# Designing a nanobody against a Harpellales HPt domain

How can a binder cover an oily patch on a helical surface while also satisfying the charged and polar groups around it? That is the problem at this site on an HPt domain-containing protein from Harpellales, where leucine, isoleucine and phenylalanine lie among glutamates and lysines.

Target sequence: MQDSEILDHNIFNQLVEMDDDEHVFLSQLILNYFKHAETTFDKIRYCINTGDLDQLSRLGHSLKGSSASIGLTRMKQACERLQVLGKYKEQVDSNMPDEYLIEAAKIELKATEIEYKRVEEMFIYFFENQ

Starting nanobody: QVQLVESGGGLVQAGGSLRLSCTASGRTPSLYAIAWFRQAPGKERDRVSAISLLRNRTWYHDSVKGRFTISRDNAKNTVYLQMNSLKPEDTAVYYCAANNNLLVNSESSYPYWGQGTQVTVSS

Predicted complex (target, then binder):
Amino acid sequence: MQDSEILDHNIFNQLVEMDDDEHVFLSQLILNYFKHAETTFDKIRYCINTGDLDQLSRLGHSLKGSSASIGLTRMKQACERLQVLGKYKEQVDSNMPDEYLIEAAKIELKATEIEYKRVEEMFIYFFENQ
Amino acid sequence: QVQLVESGGGLVQAGGSLRLSCTASGRTPSLYAIAWFRQAPGKERDRVSAISLLRNRTWYHDSVKGRFTISRDNAKNTVYLQMNSLKPEDTAVYYCAANNNLLVNSESSYPYWGQGTQVTVSS
């Protein structure tokens, strides 16, 4: 597993050092991340269906922060791309039609969920083998 | 506080079947796994089977694989252990346990426990 592709070991090891030998705290933190991510994906799907680009950006920002805090580099980058799409008209091109941004968000959400599934499988495998 | 209540234990002849139920009630934190443990007289408590509530992944102790099936009914907040082809060696108190973390293997990772139900398998 390449460090820069899935997990920043410098950040993650700091969390491990805060943890007990049995990893109860860390495993609870990761379980809470899973629930936050899945809730956020549902809310993003709703935003995509309703065209709410501002909320899309806020949700991308929220999950980006949570992903960064546990060292999930690819999830952080994926959530940043969702955040940028939601702020695209404000920050890049105010003339971009919403339809194009919504279609791009659909594609990016699917890619983000694929990366999330890799992360979920990685952590479940790790904690189930403790 | 999570309250776990087991039911379905009893006396059965070898080769018979029982179905244990574990119902979760009360104010439940986000649970990850529910497991069945058993403890025979004079022995340590062992995990028999477990199911994760996130993706319904299941685990079975080798001694029960193929004979026991764990399942859940989300509408009833209930987990079942179907025990078929019972042997005298399956005689034990069976405990339902639940956790709010990703650790499934050791009993110390389960903070919530039921009171246990006796299963006795006669020759």
């Amino acid at each position: 597993m390449q460090d820069s592709e899935i997990l920043d070991h410098n950040i993650f090891n700091q969390l491990v050092e805060m943890d007990d030998d049995e990893h109860v705290f860390l495993s609870q933190l990761i379980l809470n991340y899973f629930k936050h991510a899945e809730t956020t994906f549902d809310k993003i799907r709703y935003c995509i269906n309703t065209g709410d680009l501002d909320q899309l950006s806020r949700l991308g920002h929220s999950l980006k922060g949570s992903s960064a805090s546990i060292g999930l580099t690819r999830m952080k980058q994926a959530c940043e791309r969702l955040q940028v799409l939601g702020k695209y008209k404000e920050q890049v091109d105010s003339n971009m039609p919403d339809e194009y941004l919504i279609e791009a968000a659909k594609i990016e959400l699917k890619a983000t969920e694929i990366e999330y599934k890799r992360v979920e499988e990685m952590f479940i495998y790790f904690f189930e083998n403790q | 506080q999570v309250q776990l209540v087991e039911s379905g234990g009893g006396l059965v002849q070898a080769g018979g079947s029982l179905r244990l139920s574990c119902t979760a009630s009360g104010r439940t934190p986000s649970l990850y796994a529910i497991a069945w443990f058993r403890q025979a007289p004079g022995k340590e408590r062992d995990r028999v089977s477990a199911i994760s509530l996130l993706r319904n992944r299941t685990w079975y102790h080798d001694s029960v694989k193929g004979r026991f099936t764990i399942s859940r009914d989300n509408a009833k907040n209930t987990v079942y252990l179907q025990m078929n082809s019972l042997k005298p060696e399956d005689t034990a108190v069976y405990y339902c346990a639940a956790n709010n973390n990703l650790l499934v293997n050791s009993e110390s990772s389960y903070p919530y426990w039921g009171q246990g139900t006796q299963v006795t398998v006669s020759s």

All structures and binding effects here are computed, so experiments might tell a different story. Residues are numbered sequentially along each chain, without an antibody scheme. Each candidate changes the parent, the best nanobody so far, in its binding loops, CDR1 to CDR3.

1. What does Ser30Ile + Arg55Gly + Asn100Asp do, when Ser30 hydrogen-bonds to target Lys35, Arg55 pairs with target Glu120 and Asn100 bonds to target Gln28? Predicted affinity falls sharply, and no reliable binding geometry emerges. Losing a hydroxyl and a salt bridge may be responsible, but the changes cannot be separated.

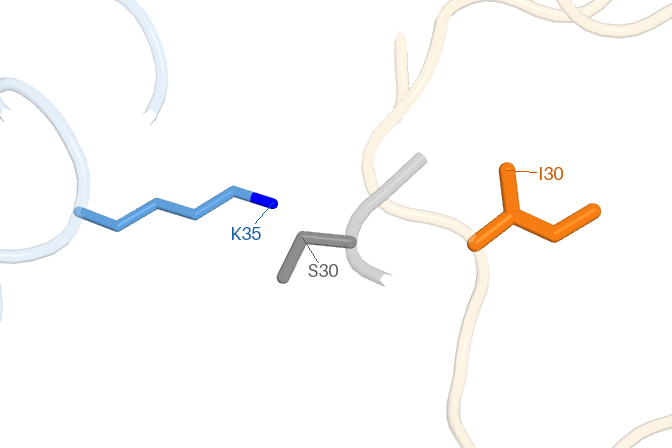
Ser30Ile beside target Lys35, with the old side chain gray, the new one orange and the target's residues blue. Dashes in these pictures mark polar contacts in a single prediction; a bond that most other predictions lack is treated as absent in the text.

2. Leu103 in CDR3 rests against target Val24, Phe127 and Gln130. How does Leu103Glu fare? It is predicted to be very harmful, leaving the binder's placement uncertain. A carboxylate probably pays heavily for shedding water beside valine and phenylalanine.

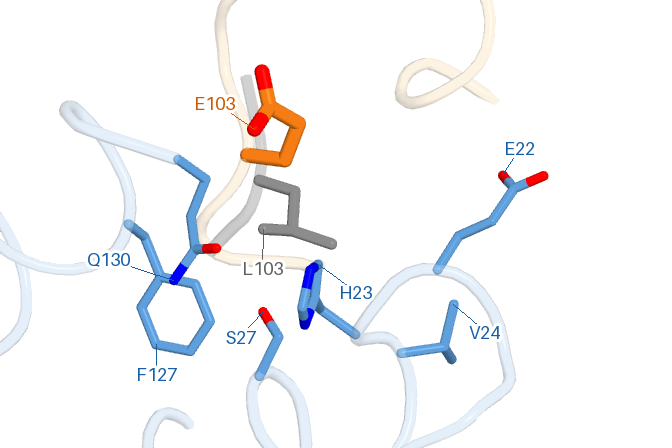
Leu103Glu with target Glu22, Val24, Phe127 and Gln130.

3. Tyr32 in CDR1 touches target Leu31 and hydrogen-bonds to target Glu128. What follows from Tyr32Trp? The candidate is inferior by the score. Tryptophan reaches target Leu31, Phe34 and Ile124, but the Glu128 bond disappears, as does binder Asn100's bond to target Gln28. The extra packing apparently fails to repay the disturbance.

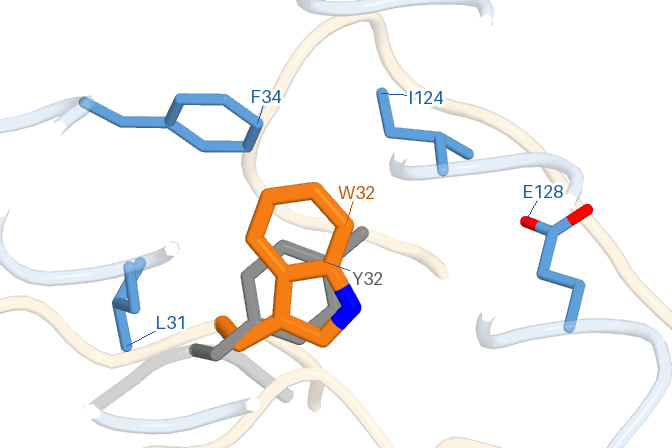
Tyr32Trp with target Leu31, Phe34, Ile124 and Glu128.

4. Arg57 in CDR2 lies against target Ile124 and forms a salt bridge with target Glu128, while Asn105 in CDR3 bonds to the target backbone at Glu128 and Gln130. What about Arg57Leu + Asn105Ser? The predicted effect is strongly negative, with no dependable complex. Leucine lacks the charge and serine has less reach, so either could contribute.

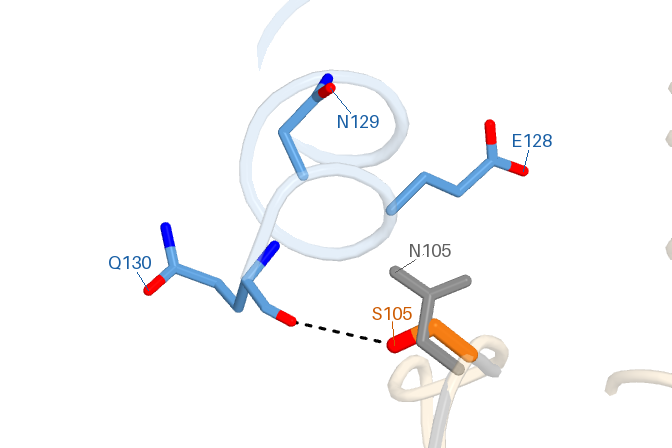
Asn105Ser with target Glu128, Asn129 and Gln130.

5. How does Tyr32Arg + Asn105Ser compare, replacing the ring on target Leu31 and the amide that bonds to the target backbone? It is far inferior by the score and cannot be placed with confidence. Asn105Ser is a recurring suspect, though the lost ring could equally explain this.

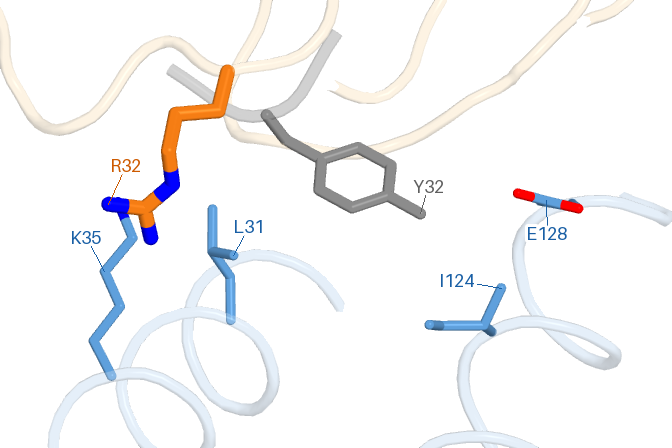
Tyr32Arg with target Leu31, Lys35, Ile124 and Glu128.

6. Binder Arg57 and Val104 both contact target Glu128. What happens with Arg57Asp + Val104Glu? Predicted affinity falls steeply, and the new contacts are uncertain. Repulsion is a likely cause, since acids now replace both partners of an acidic residue.

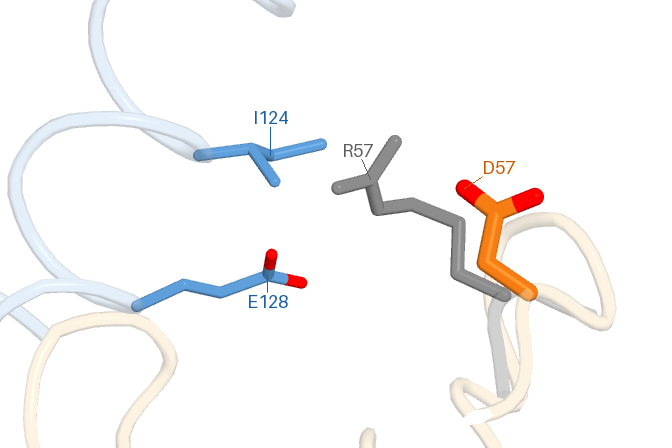
Arg57Asp with target Ile124 and Glu128.

7. What does Leu103Gln do to the contact with target Val24, Phe127 and Gln130? It is predicted to be harmful. Glutamine keeps target Phe127 and bonds to the backbone of target Glu22, but loses the other packing. Together with the larger penalty for glutamate, this suggests a preference for a nonpolar side chain.

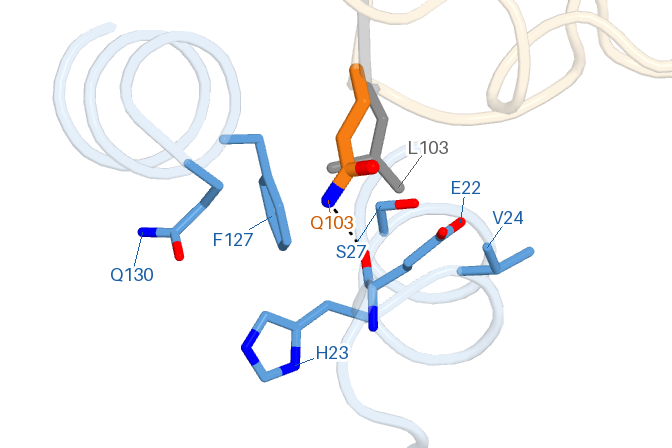
Leu103Gln with target Glu22, Val24, Phe127 and Gln130.

8. Leu102 in CDR3 nestles among target Ser27, Ile30, Leu31, Phe34 and Phe127, while Tyr32 bonds to target Glu128 and Arg55 pairs with target Glu120. How does Tyr32Phe + Arg55Tyr + Leu102Phe perform? The predicted effect is strongly negative, without a trustworthy structure. Lost polar partners or crowding around binder position 102 could account for it.

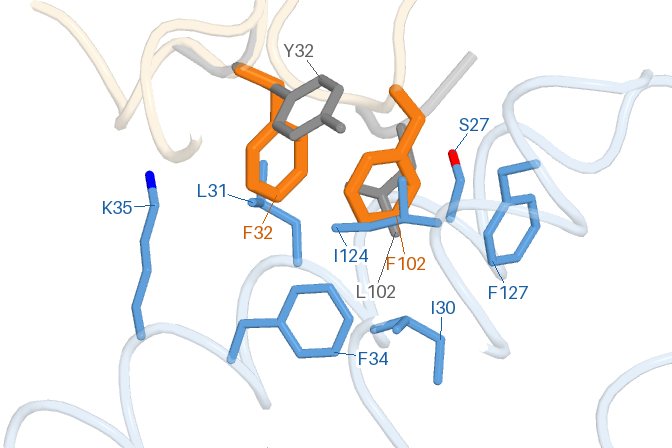
Leu102Phe and Tyr32Phe with target Ile30, Leu31, Phe34 and Phe127.

9. What comes of Ser30Trp + Tyr32Lys + Val104Lys, given that Ser30 meets target Lys35, Tyr32 target Leu31 and Val104 target Glu128? The combination is predicted to be very harmful, and no convincing arrangement appears. Lysines might suit an acidic neighborhood, but added bulk and lost packing may outweigh any attraction.

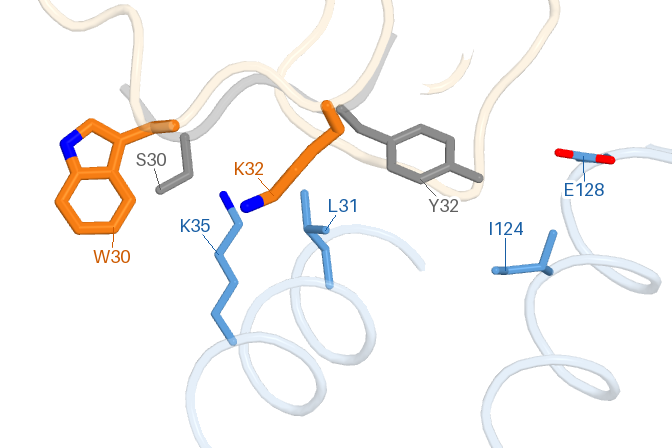
Tyr32Lys and Ser30Trp with target Leu31, Lys35, Ile124 and Glu128.

10. Pro29 in CDR1 has no lasting contact with the target. What does Pro29Ser do? Predicted affinity rises, and this candidate becomes the parent. The Ser29 backbone bonds to target Lys35, although Tyr32 loses its bond to target Glu128 and Asn105 its bond to target Gln130. Removing proline's ring probably lets the loop present its backbone more favorably.

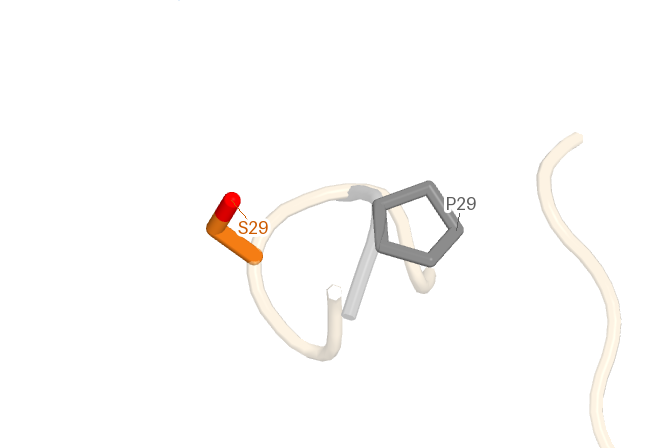
Pro29Ser, with no target residue near enough to be drawn.

11. In this parent, Trp59 of CDR2 leans on target Glu128, Asn100 bonds to target Gln28 and Leu102 occupies the hydrophobic patch. How does Trp59Asp + Asn100Ser + Leu102Ile fare? It is far inferior by the score, with its placement unresolved. An acid facing target Glu128 is one plausible cause, and altered CDR3 fit is another.

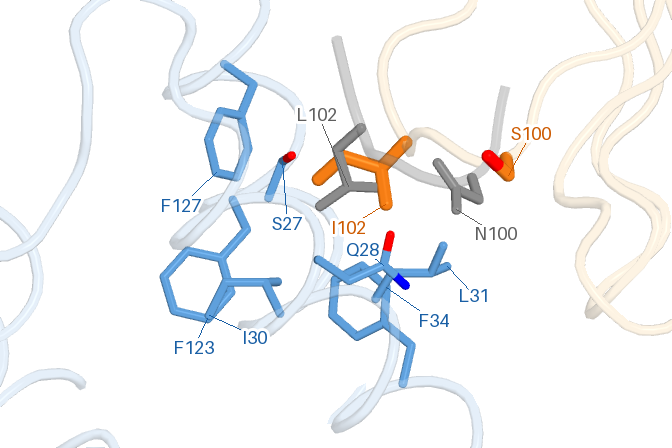
Leu102Ile and Asn100Ser with target Ser27, Gln28, Leu31, Phe34 and Phe127.

12. Binder Asn56 in CDR2 and Ser106 in CDR3 make no steady contacts, while Asn100 bonds to target Gln28. What follows from Asn56Gly + Asn100Asp + Ser106Arg? The set is predicted to be helpful, and all three changes carry forward. Asp100 keeps the bond, and the Ser30 backbone gains one to target Lys35. Arg106 lies against target Glu22 and Gln130 and bonds to their backbones. Its reach may explain the gain, though no candidate isolates it.

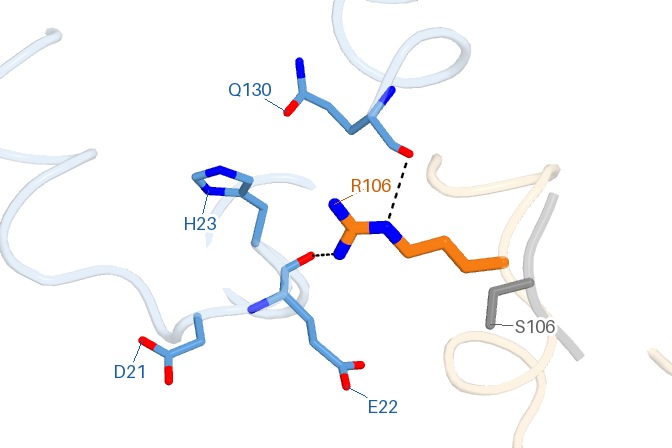
Ser106Arg with target Asp21, Glu22, His23 and Gln130.

13. The backbones of binder Ser29 and Leu31 now bond to target Lys35, and Arg106 spans target Glu22 and Gln130. What does Ser29Phe + Leu31Pro + Arg106Lys do? Predicted affinity falls. Both CDR1 positions lose contact, Lys106 touches target Gln130 but bonds only to target Glu22, and Leu102 loses its backbone bond to target Ser27. Proline may distort the loop, and lysine probably bridges less well than arginine.

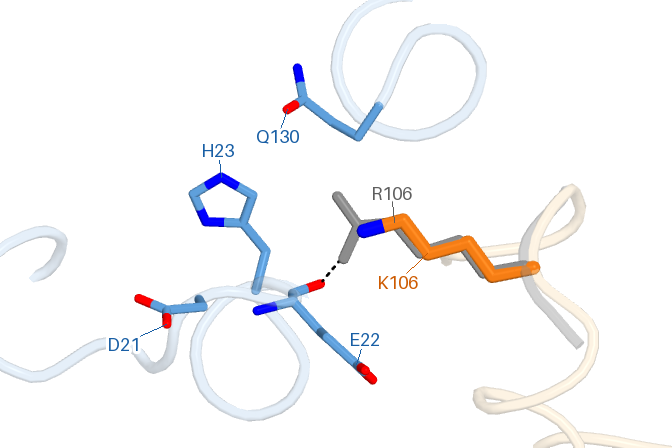
Arg106Lys with target Asp21, Glu22, His23 and Gln130.

14. Neither Thr28 in CDR1 nor Ser109 in CDR3 consistently touches the target. How does Thr28Val + Ser109Ala compare? It is superior by the score and becomes the parent. The new residues make no steady contact either, and Arg106 stops packing against target Gln130, so the contacts do not explain the gain.

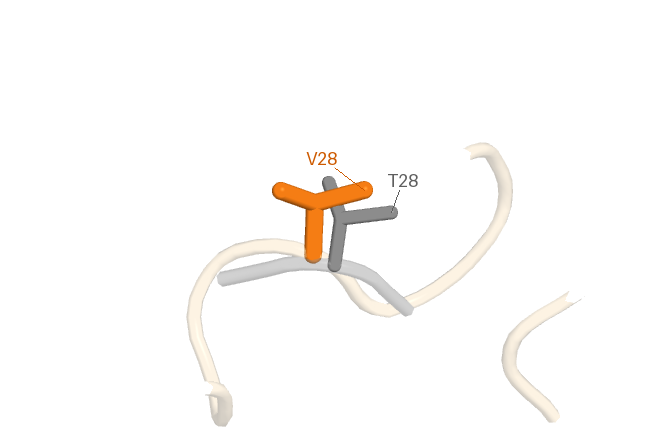
Thr28Val, with no target residue near enough to be drawn.

15. Tyr32 rests on target Leu31, while Leu54 in CDR2 and Leu102 both touch target Phe34. What happens with Tyr32Leu + Leu54Phe + Leu102Phe? The predicted effect is strongly negative, and the complex is poorly defined. All the replacements are hydrophobic, which suggests that shape matters as well as oiliness.

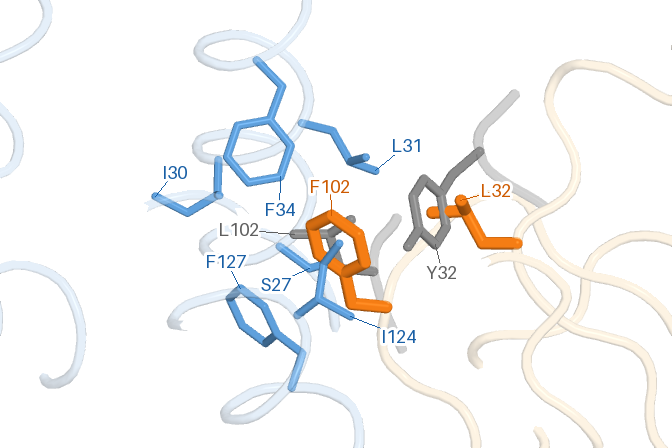
Leu102Phe and Tyr32Leu with target Leu31, Phe34, Ile124 and Phe127.

16. Arg55 now pairs with target Glu38 and Glu120, despite the nearby positive charge of target Lys117. Asp100 bonds to target Gln28, and Val104 touches target Glu128. What about Arg55Gln + Asp100Gly + Val104Arg? Predicted affinity falls greatly, with no credible geometry to inspect. Lost salt bridges and a looser CDR3 are both possible reasons.

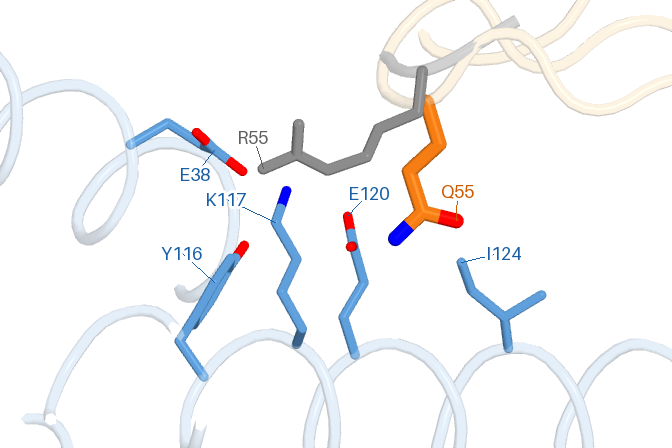
Arg55Gln with target Glu38, Lys117 and Glu120.

17. What does Asp100Tyr alone do, replacing the hydrogen-bond partner of target Gln28? It is predicted to be very harmful. Tyrosine only grazes target Gln28 and Leu31. Since asparagine and aspartate both make the bond, a compact polar group seems to fit where a large ring does not.

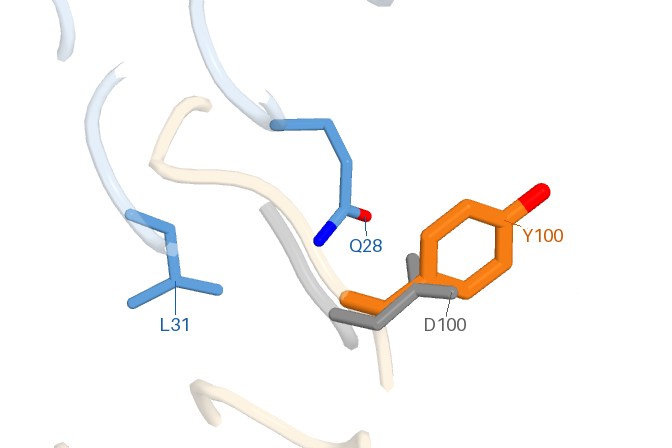
Asp100Tyr with target Gln28 and Leu31.

18. Binder Leu31 bonds through its backbone to target Lys35, and Leu102 sits in the hydrophobic patch. How does Leu31Phe + Leu102Ile perform? It is far inferior by the score. Phe31 scarcely reaches target Lys35, while Ile102 keeps its packing partners but loses the backbone bond to target Ser27. Arg57 gains a salt bridge to target Glu121, yet Leu103 leaves target Gln130, and Val104 and Asn105 lose their contacts with target Glu128. Isoleucine's branch near the backbone may shift CDR3, though Phe31 could share the blame.

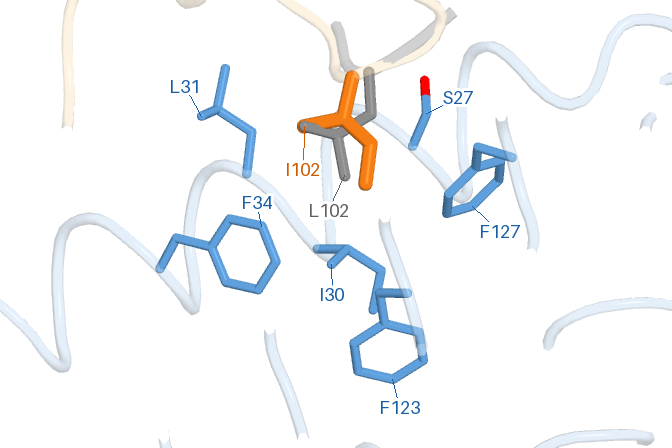
Leu102Ile with target Ser27, Ile30, Leu31, Phe34 and Phe127.

The best design overall is candidate 14, which carries Thr28Val + Pro29Ser + Asn56Gly + Asn100Asp + Ser106Arg + Ser109Ala. It is far superior to the start by the score, and its interface is predicted with moderate confidence.

Final nanobody: QVQLVESGGGLVQAGGSLRLSCTASGRVSSLYAIAWFRQAPGKERDRVSAISLLRGRTWYHDSVKGRFTISRDNAKNTVYLQMNSLKPEDTAVYYCAANDNLLVNRESAYPYWGQGTQVTVSS

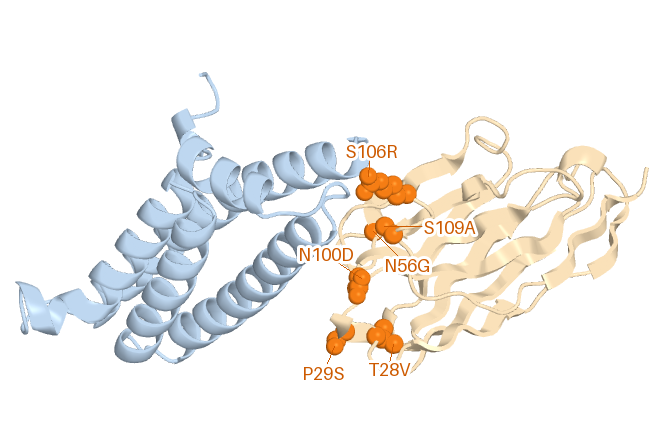
The final complex, with the target pale blue, the binder pale orange and side chains that differ from the start as orange spheres.

The predictions favor a hydrophobic center, with binder Leu102 against target Ile30, Leu31, Phe34 and Phe127, and binder Leu103 against target Val24 and Phe127. The binder's Tyr32 and Leu54 add packing alongside.

Around that center, they favor arginines at binder positions 55, 57 and 106, facing target Glu38 and Glu120, Glu128, and Glu22 respectively. They also favor a compact hydrogen-bonding residue at binder position 100 for target Gln28, binder Trp59, Val104 and Asn105 around target Glu128, and a CDR1 backbone able to reach target Lys35.

Single changes argue against polar or acidic replacements for binder Leu103, tryptophan at 32 and a bulky ring at 100. Combined changes argue, less certainly, against reshaping Leu102, removing the arginines or placing acids opposite target Glu128.